Interviewer: What surface of the target does the binder cover?

Designer: A patch of helix, strands and loops on RNase H from Pontibacillus, where arginines and lysines mingle with hydrophobic side chains and a few glutamates. All structures and binding effects here are computed, not measured.

Interviewer: The target sequence is: MTNHEQIKDEIYALETKLLKPEIRASRDELDQLIADDFWEFGSSGESFGKENVLERLPKVKRAEGFSVSDFDARLLASDVVLTTFKTYKASKDQHALRSSIWKKNNGHWQMTFHQGTLIVQ

The starting binder, a 70-residue minibinder, is: SAKEETKEELEYIIDISEFFLKNGFLLEDEIDAAEDFLEENGIYGFDAYGGDKKAYEEAIAKLKKILAKV

Predicted complex (target, then binder):
């Protein structure tokens, strides 16, 4: 297994972990996975940072998981990975294209950017 | 009880809706939770948090009236 394959597998595990309802409900787990300089462009045209996620995401009622497909990870630098993937949310029959940037900080990979784009049918 | 759970969830939906009016954003999960709750309870007119402010204020007022009856 190459070093690139190991990094891709690790990033896949982290990306899918962050999509689990039990992780999204935990401020401590989110704090470990999300970089302090995190920024997201949401699918409704809004933007927000780490503290907004940590304060609000764990409080969400009806939290649900996502299905992931078409995952790809591309090592942009030794400590920077770009991911692209699709998500499916069954409750809304909703597909989205997503991208994230992961950066290695103090030995740990953390998400520093996310953007989701809804697929309209 | 089911009545207490409905009340708590409606209060939550009102809280995040008022947050949106004030701050101009919601997390994707917050939008999804609100839309799912509203559809399940037959409460229409809240399809997107991208409508004009006045229409959304009227929608929040409707939710508050429903809450008062729970």
């Amino acid at each position: 297994m190459t070093n690139h394959e190991q990094i891709k597998d690790e990033i896949y595990a982290l990306e899918t972990k962050l999509l689990k309802p039990e992780i999204r409900a935990s401020r401590d787990e989110l704090d470990q996975l999300i970089a302090d300089d995190f920024w997201e462009f949401g699918s409704s045209g809004e933007s927000f940072g780490k503290e907004n996620v940590l304060e609000r995401l764990p409080k969400v009622k009806r939290a649900e998981g996502f299905s992931v497909s078409d995952f790809d990870a591309r090592l942009l630098a030794s400590d920077v990975v770009l991911t692209t993937f699709k998500t499916y949310k069954a409750s809304k029959d909703q597909h989205a294209l997503r991208s994230s940037i992961w950066k290695k900080n103090n030995g740990h990979w953390q998400m520093t950017f996310h953007q989701g784009t809804l697929i309209v049918q | 009880s089911a009545k207490e759970e409905t009340k708590e969830e409606l209060e939550y939906i009102i809280d995040i809706s008022e947050f949106f009016l004030k701050n101009g954003f919601l997390l994707e999960d917050e939008i999804d939770a609100a839309e799912d709750f509203l559809e399940e309870n037959g409460i229409y007119g809240f399809d997107a948090y991208g409508g004009d402010k006045k229409a959304y204020e009227e929608a929040i007022a409707k939710l508050k009236k429903i809450l008062a009856k729970v």

Each variant is compared with its parent, the best design so far. What about E to D at binder position 30 with E to F at 35, both in helix 2?

Designer: The pair is predicted to be deleterious. The shorter D30 keeps a salt bridge to target R56 but stops packing against it, while F35 forfeits the bridge to target K92. Either loss could matter.

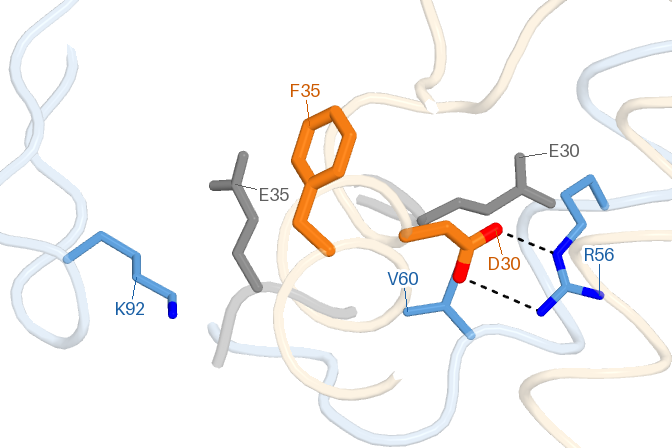
Replacements at 30 and 35 near R56, V60 and K92, with old side chains gray, new ones orange and target residues blue. Here and below, any dashes link polar atoms that lie close in one sampled model; the text follows the consensus of the predictions, so the two can differ.

Interviewer: And F to I at position 19, in helix 1?

Designer: The modelled interface deteriorates sharply. The ring of F19 lies against target R56, which isoleucine only grazes. A flat face probably suits arginine better than a branched chain does.

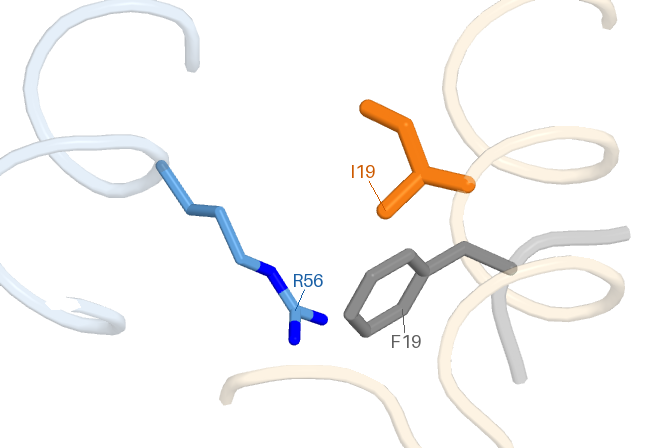
F to I at 19, beside target R56.

Interviewer: E to D at position 9, also in helix 1, with F to G at 19?

Designer: The calculation disfavors it. D9 still pairs with target R62 and adds target K61, but glycine leaves nothing to cover R56 from position 19. Glycine may also weaken the helix.

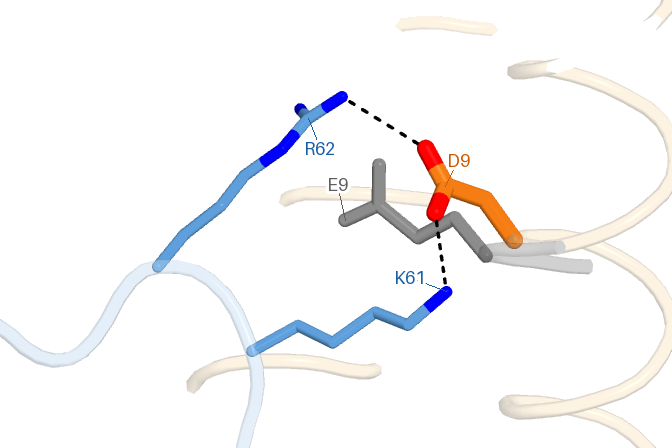
E to D at 9, with target K61 and R62.

Interviewer: Y to H at position 12 in helix 1, with E to Y at 28 in helix 2?

Designer: That is predicted to diminish binding greatly, and the binder can no longer be placed reliably. In the parent, Y12 rests on target K59, V60 and K61, and E28 pairs with target R98. Which replacement does the harm is unclear.

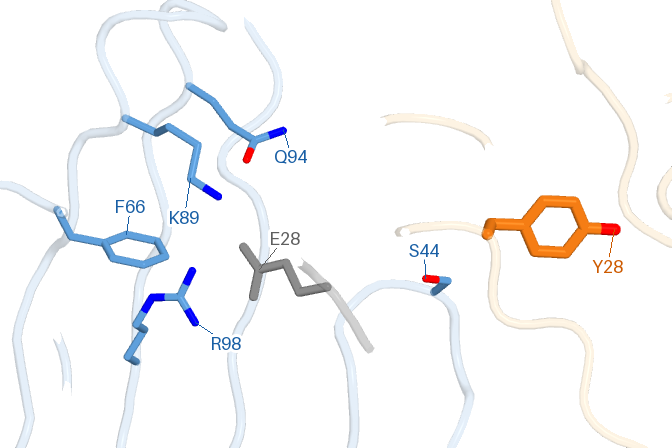
E to Y at 28, overlaid on the parent's pose, near target K89, Q94 and R98.

Interviewer: L to F at position 27, in the loop before helix 2, with I to T at 31 in that helix?

Designer: The modelled interface deteriorates. F27 touches the same target residues as leucine, F48, R56 and L57, while T31 loses a faint contact with target S44. The binder shifts, and E28 parts from target R98. The bulkier ring may be displacing it.

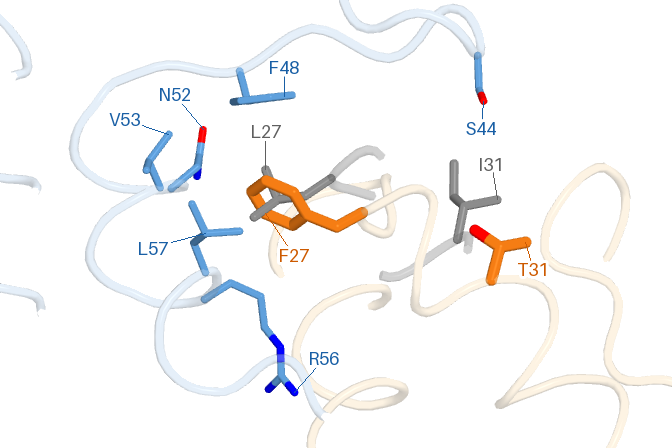
Replacements at 27 and 31, near target S44, F48, R56 and L57.

Interviewer: F to L at position 25, in the same loop, with E to D at 30?

Designer: This is strongly disfavored, with no trustworthy binding arrangement. The parent's F25 lies across target E46, F48 and N52. Shrinking both it and E30 plausibly removes too much packing.

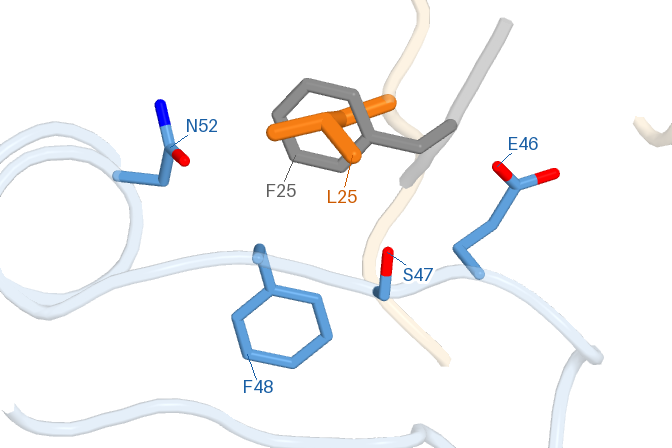
F to L at 25, near target E46, F48 and N52.

Interviewer: S to L at position 17, in helix 1?

Designer: It is predicted to be beneficial, and this variant becomes the parent. Neither residue steadily touches the target, so direct contacts don't explain it. Elsewhere, binder A33 gains packing on target R62, while Y12 loses target V60. Leucine favors helices and may steady the fold.

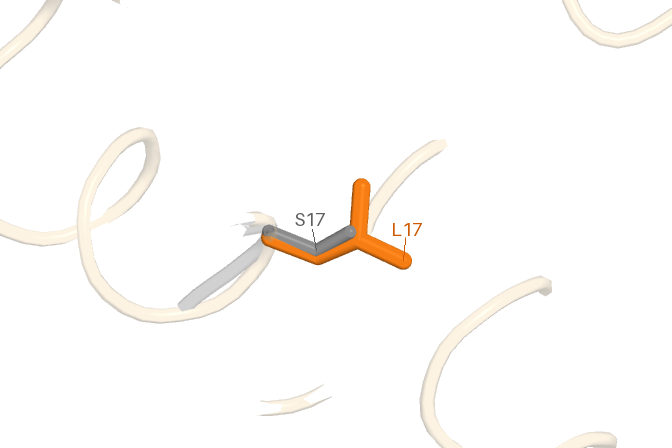
S to L at 17, with no target residue close enough to draw.

Interviewer: E to A at position 40, in helix 2?

Designer: The prediction is neutral, so the parent stays. Alanine gives up the salt bridge to target R62, which appears dispensable, perhaps because binder E9 also pairs with that arginine.

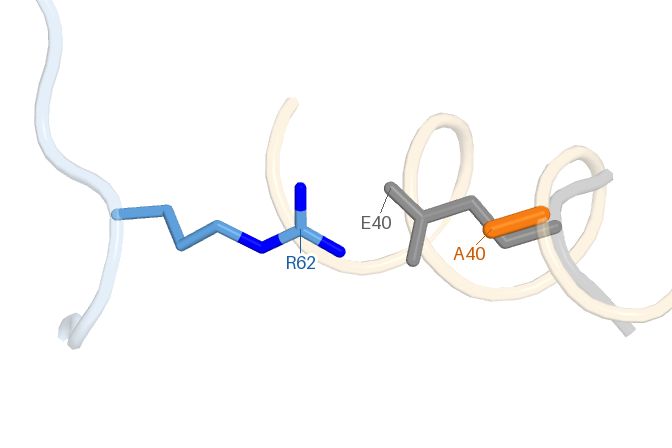
E to A at 40, beside target R62.

Interviewer: E to F at position 28 with E to Q at 40?

Designer: The pair is predicted to be highly deleterious, and the binder's placement becomes uncertain. Both replacements remove an acid that meets a target arginine, R98 and R62 respectively. Since alanine is tolerated at 40, suspicion falls on 28.

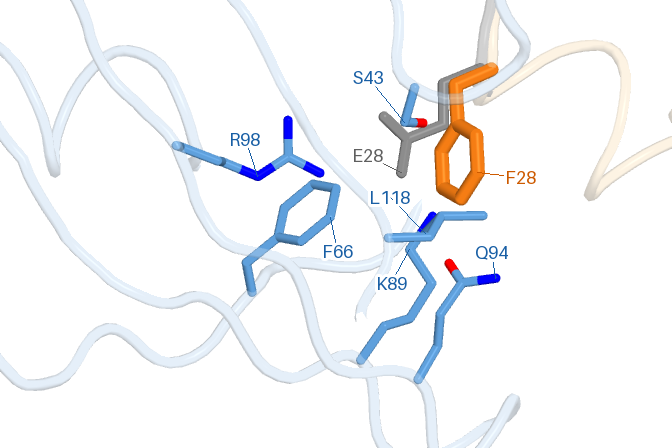
E to F at 28, near target K89, R98 and L118.

Interviewer: E to F at 28 again, with D to E at position 32 in the same helix?

Designer: The modelled interface deteriorates severely. F28 trades the R98 salt bridge for packing on target Q94 and L118. E32 keeps the bridge to target K89 and adds a hydrogen bond to Q94. I infer that these gains cannot replace the charge pairing at 28, though that replacement never appears alone.

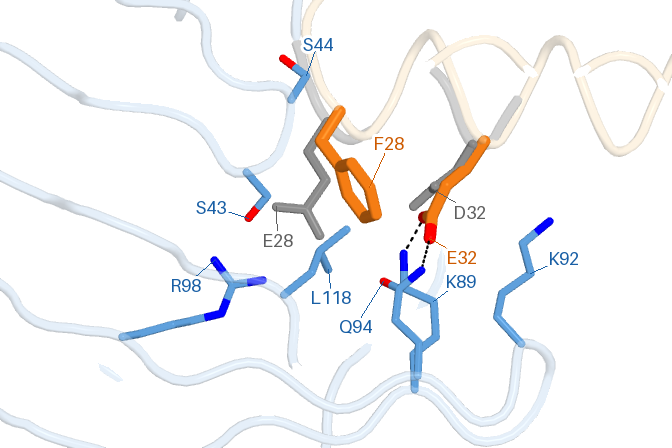
Replacements at 28 and 32, near target K89, Q94, R98 and L118.

Interviewer: F to N at position 19?

Designer: It is predicted to diminish binding. The small, polar asparagine hardly reaches target R56. Binder F25 picks up packing and a backbone hydrogen bond there, apparently without making up for the lost ring.

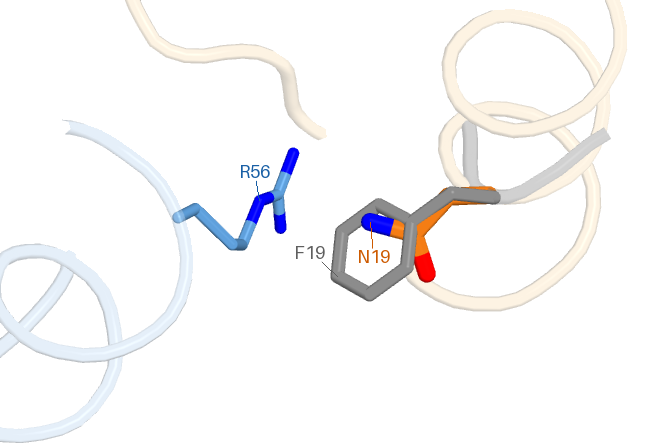
F to N at 19, beside target R56.

Interviewer: D to A at position 29 in helix 2, with Y to E at 49 in a later loop?

Designer: The calculation favors this pair, and both carry forward. A29 loses the salt bridge to target R24 and contact with L57, but still touches V60. E49 hydrogen-bonds to target S43, where tyrosine packed against S43, S44 and L118. Binder L27 also reaches target V53. Removing a charge beside hydrophobic residues may help, as may the new hydrogen bond, but their shares are unknown.

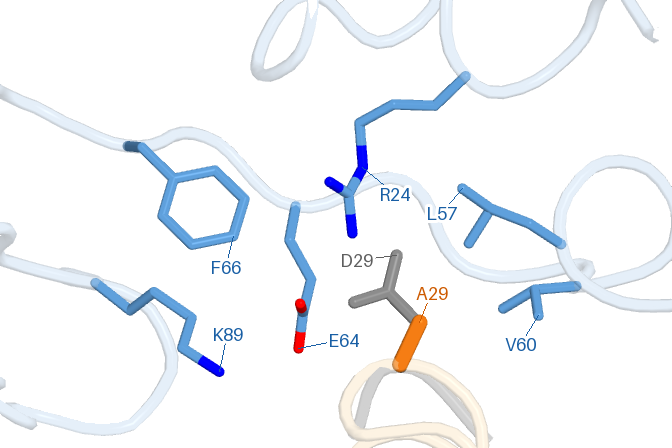
D to A at 29, near target R24, L57 and V60.

Interviewer: Y to E at position 12 with L to F at 27?

Designer: Predicted binding falls steeply. E12 hydrogen-bonds to the backbone of target K61 but leaves K59. F27 exchanges target L57 for N52, which binder F25 stops touching. That suggests crowding in the loop, although losing the ring at 12 could matter as much.

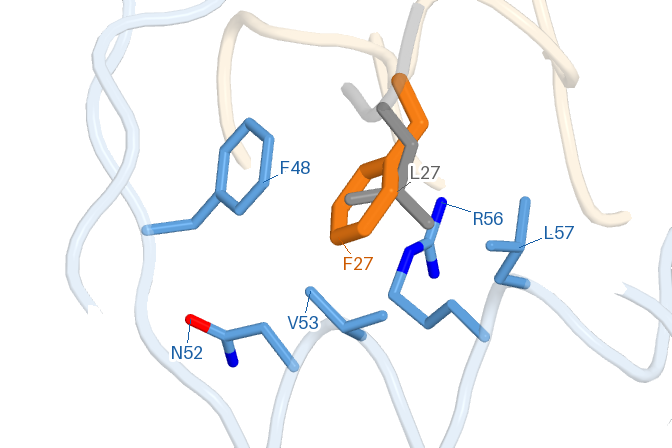
L to F at 27, near target F48, N52, R56 and L57.

Interviewer: A to K at the binder's position 61, in helix 3?

Designer: This is predicted to be neutral and is not kept. Neither side chain makes a lasting contact with the target.

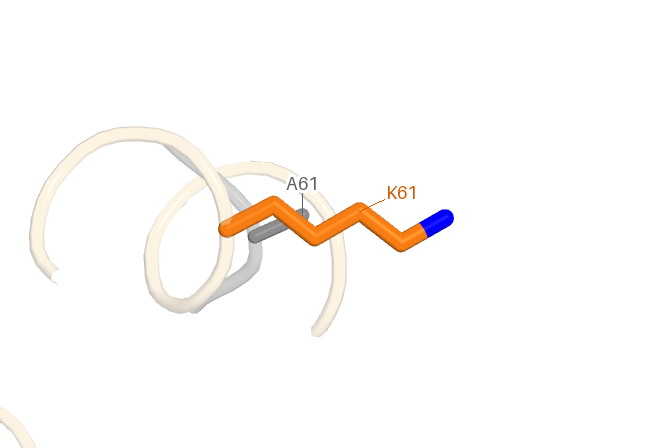
A to K at binder position 61, with no target residue close enough to draw.

Interviewer: F to S at position 19, with G to H at 24 in the following loop?

Designer: The variant is disfavored. Serine scarcely meets target R56, and histidine, like the glycine, only brushes target E46. Binder L27 also loses target V53. This fits a preference for phenylalanine at 19, though the loop may miss glycine's flexibility too.

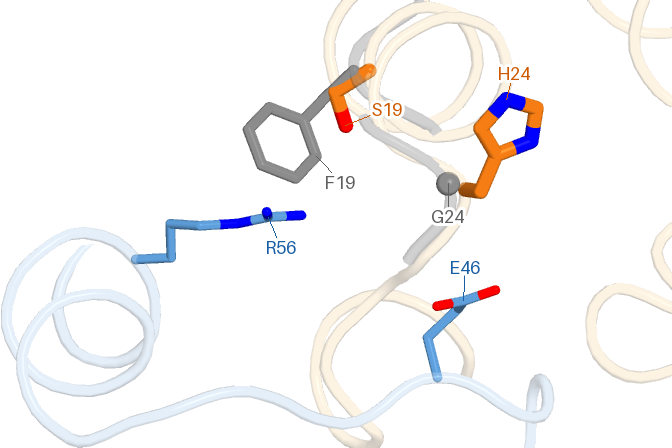
Replacements at 19 and 24, with target R56 and E46.

Interviewer: Y to N at position 12, with L to K at 26 in that loop?

Designer: Together they are predicted to be deleterious. N12 swaps packing on target K59 and K61 for a hydrogen bond to the K59 backbone. K26 forms a salt bridge and a backbone hydrogen bond with target E46, where leucine had only glancing contacts nearby. The polar gains seem not to repay the lost packing.

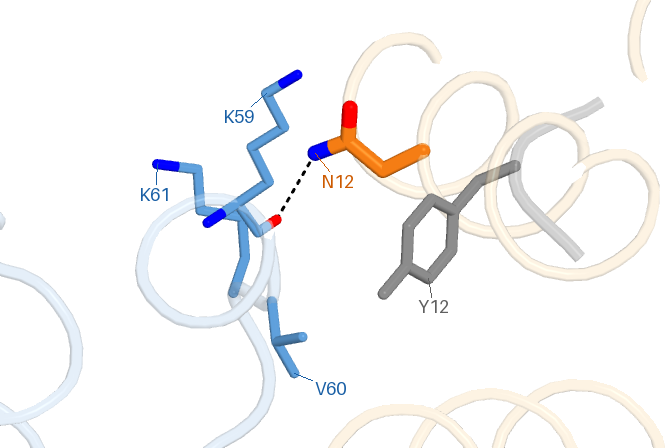
Y to N at 12, near target K59, V60 and K61.

Interviewer: E to D at position 40 with E to N at 49?

Designer: The modelled interface is about as good as before, and the parent stands. D40 still pairs with target R62, and N49 preserves the hydrogen bond to target S43. Position 49 seems not to need a charge.

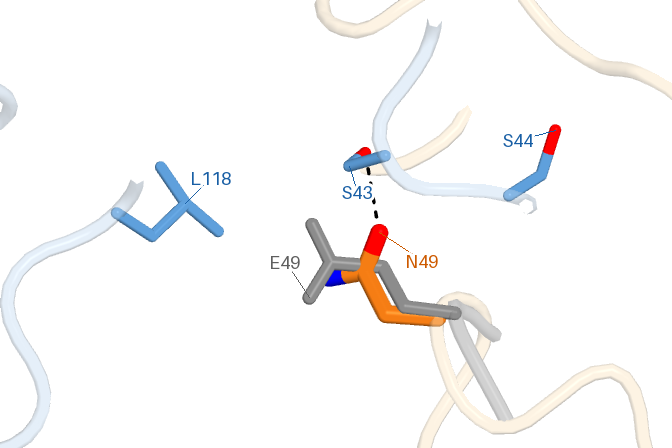
E to N at 49, near target S43, S44 and L118.

Interviewer: E to K at position 30?

Designer: That is heavily disfavored, and no dependable pose emerges. Glutamate both packs and pairs with target R56, so lysine presumably turns attraction into repulsion.

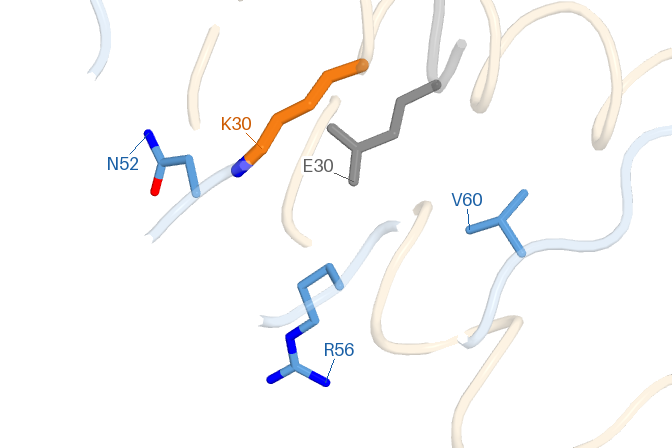
E to K at 30, near target N52, R56 and V60.

Interviewer: Y to F at position 12 with I to K at 31?

Designer: They are predicted to boost binding, and both are kept. F12 retains a ring and covers target K59 and V60 instead of K59 and K61. Where isoleucine just skimmed target S43, K31 hydrogen-bonds to S44 and forms a salt bridge with E46. Binder E49 also gains hydrogen bonds to target S44 and packing on L118. Either replacement could be responsible.

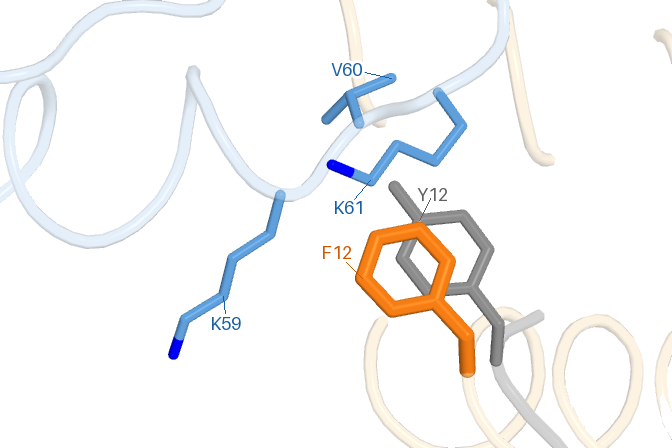
Y to F at 12, near target K59, V60 and K61.

Interviewer: Which design is best overall?

Designer: That last variant, which is strongly favored over the start and has a confidently predicted interface. It carries F12, L17, A29, K31 and E49.

Its sequence is: SAKEETKEELEFIIDILEFFLKNGFLLEAEKDAAEDFLEENGIYGFDAEGGDKKAYEEAIAKLKKILAKV

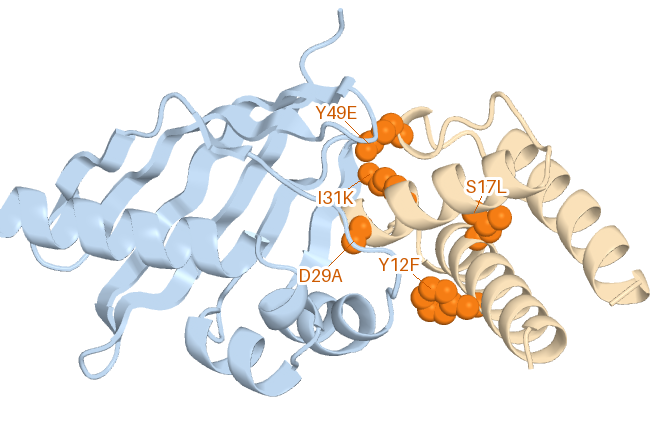
The final complex, with the target pale blue, the binder pale orange and side chains that differ from the start as orange spheres.

Interviewer: So what does this target want from a binder?

Designer: The predictions favor surrounding target R56 with a phenylalanine at binder position 19 and a glutamate at 30, the two preferences shown by single replacements. They also favor leucine at 17, away from the interface.

Paired replacements give less certain support for F25 and L27 against target F48, a ring at 12 over target K59 and V60, and E28 facing target R98. The preferred design also has a small residue at 29, a lysine at 31 for target E46, and a hydrogen-bonding side chain at 49 for target S43 and S44. Position 40 appears forgiving.

The calculations argue against losing the ring at 19 or putting a positive charge at 30. More tentatively, avoid aromatics at 27 and 28, smaller side chains at 25 and 30, and trading the ring at 12 for a small polar or acidic residue.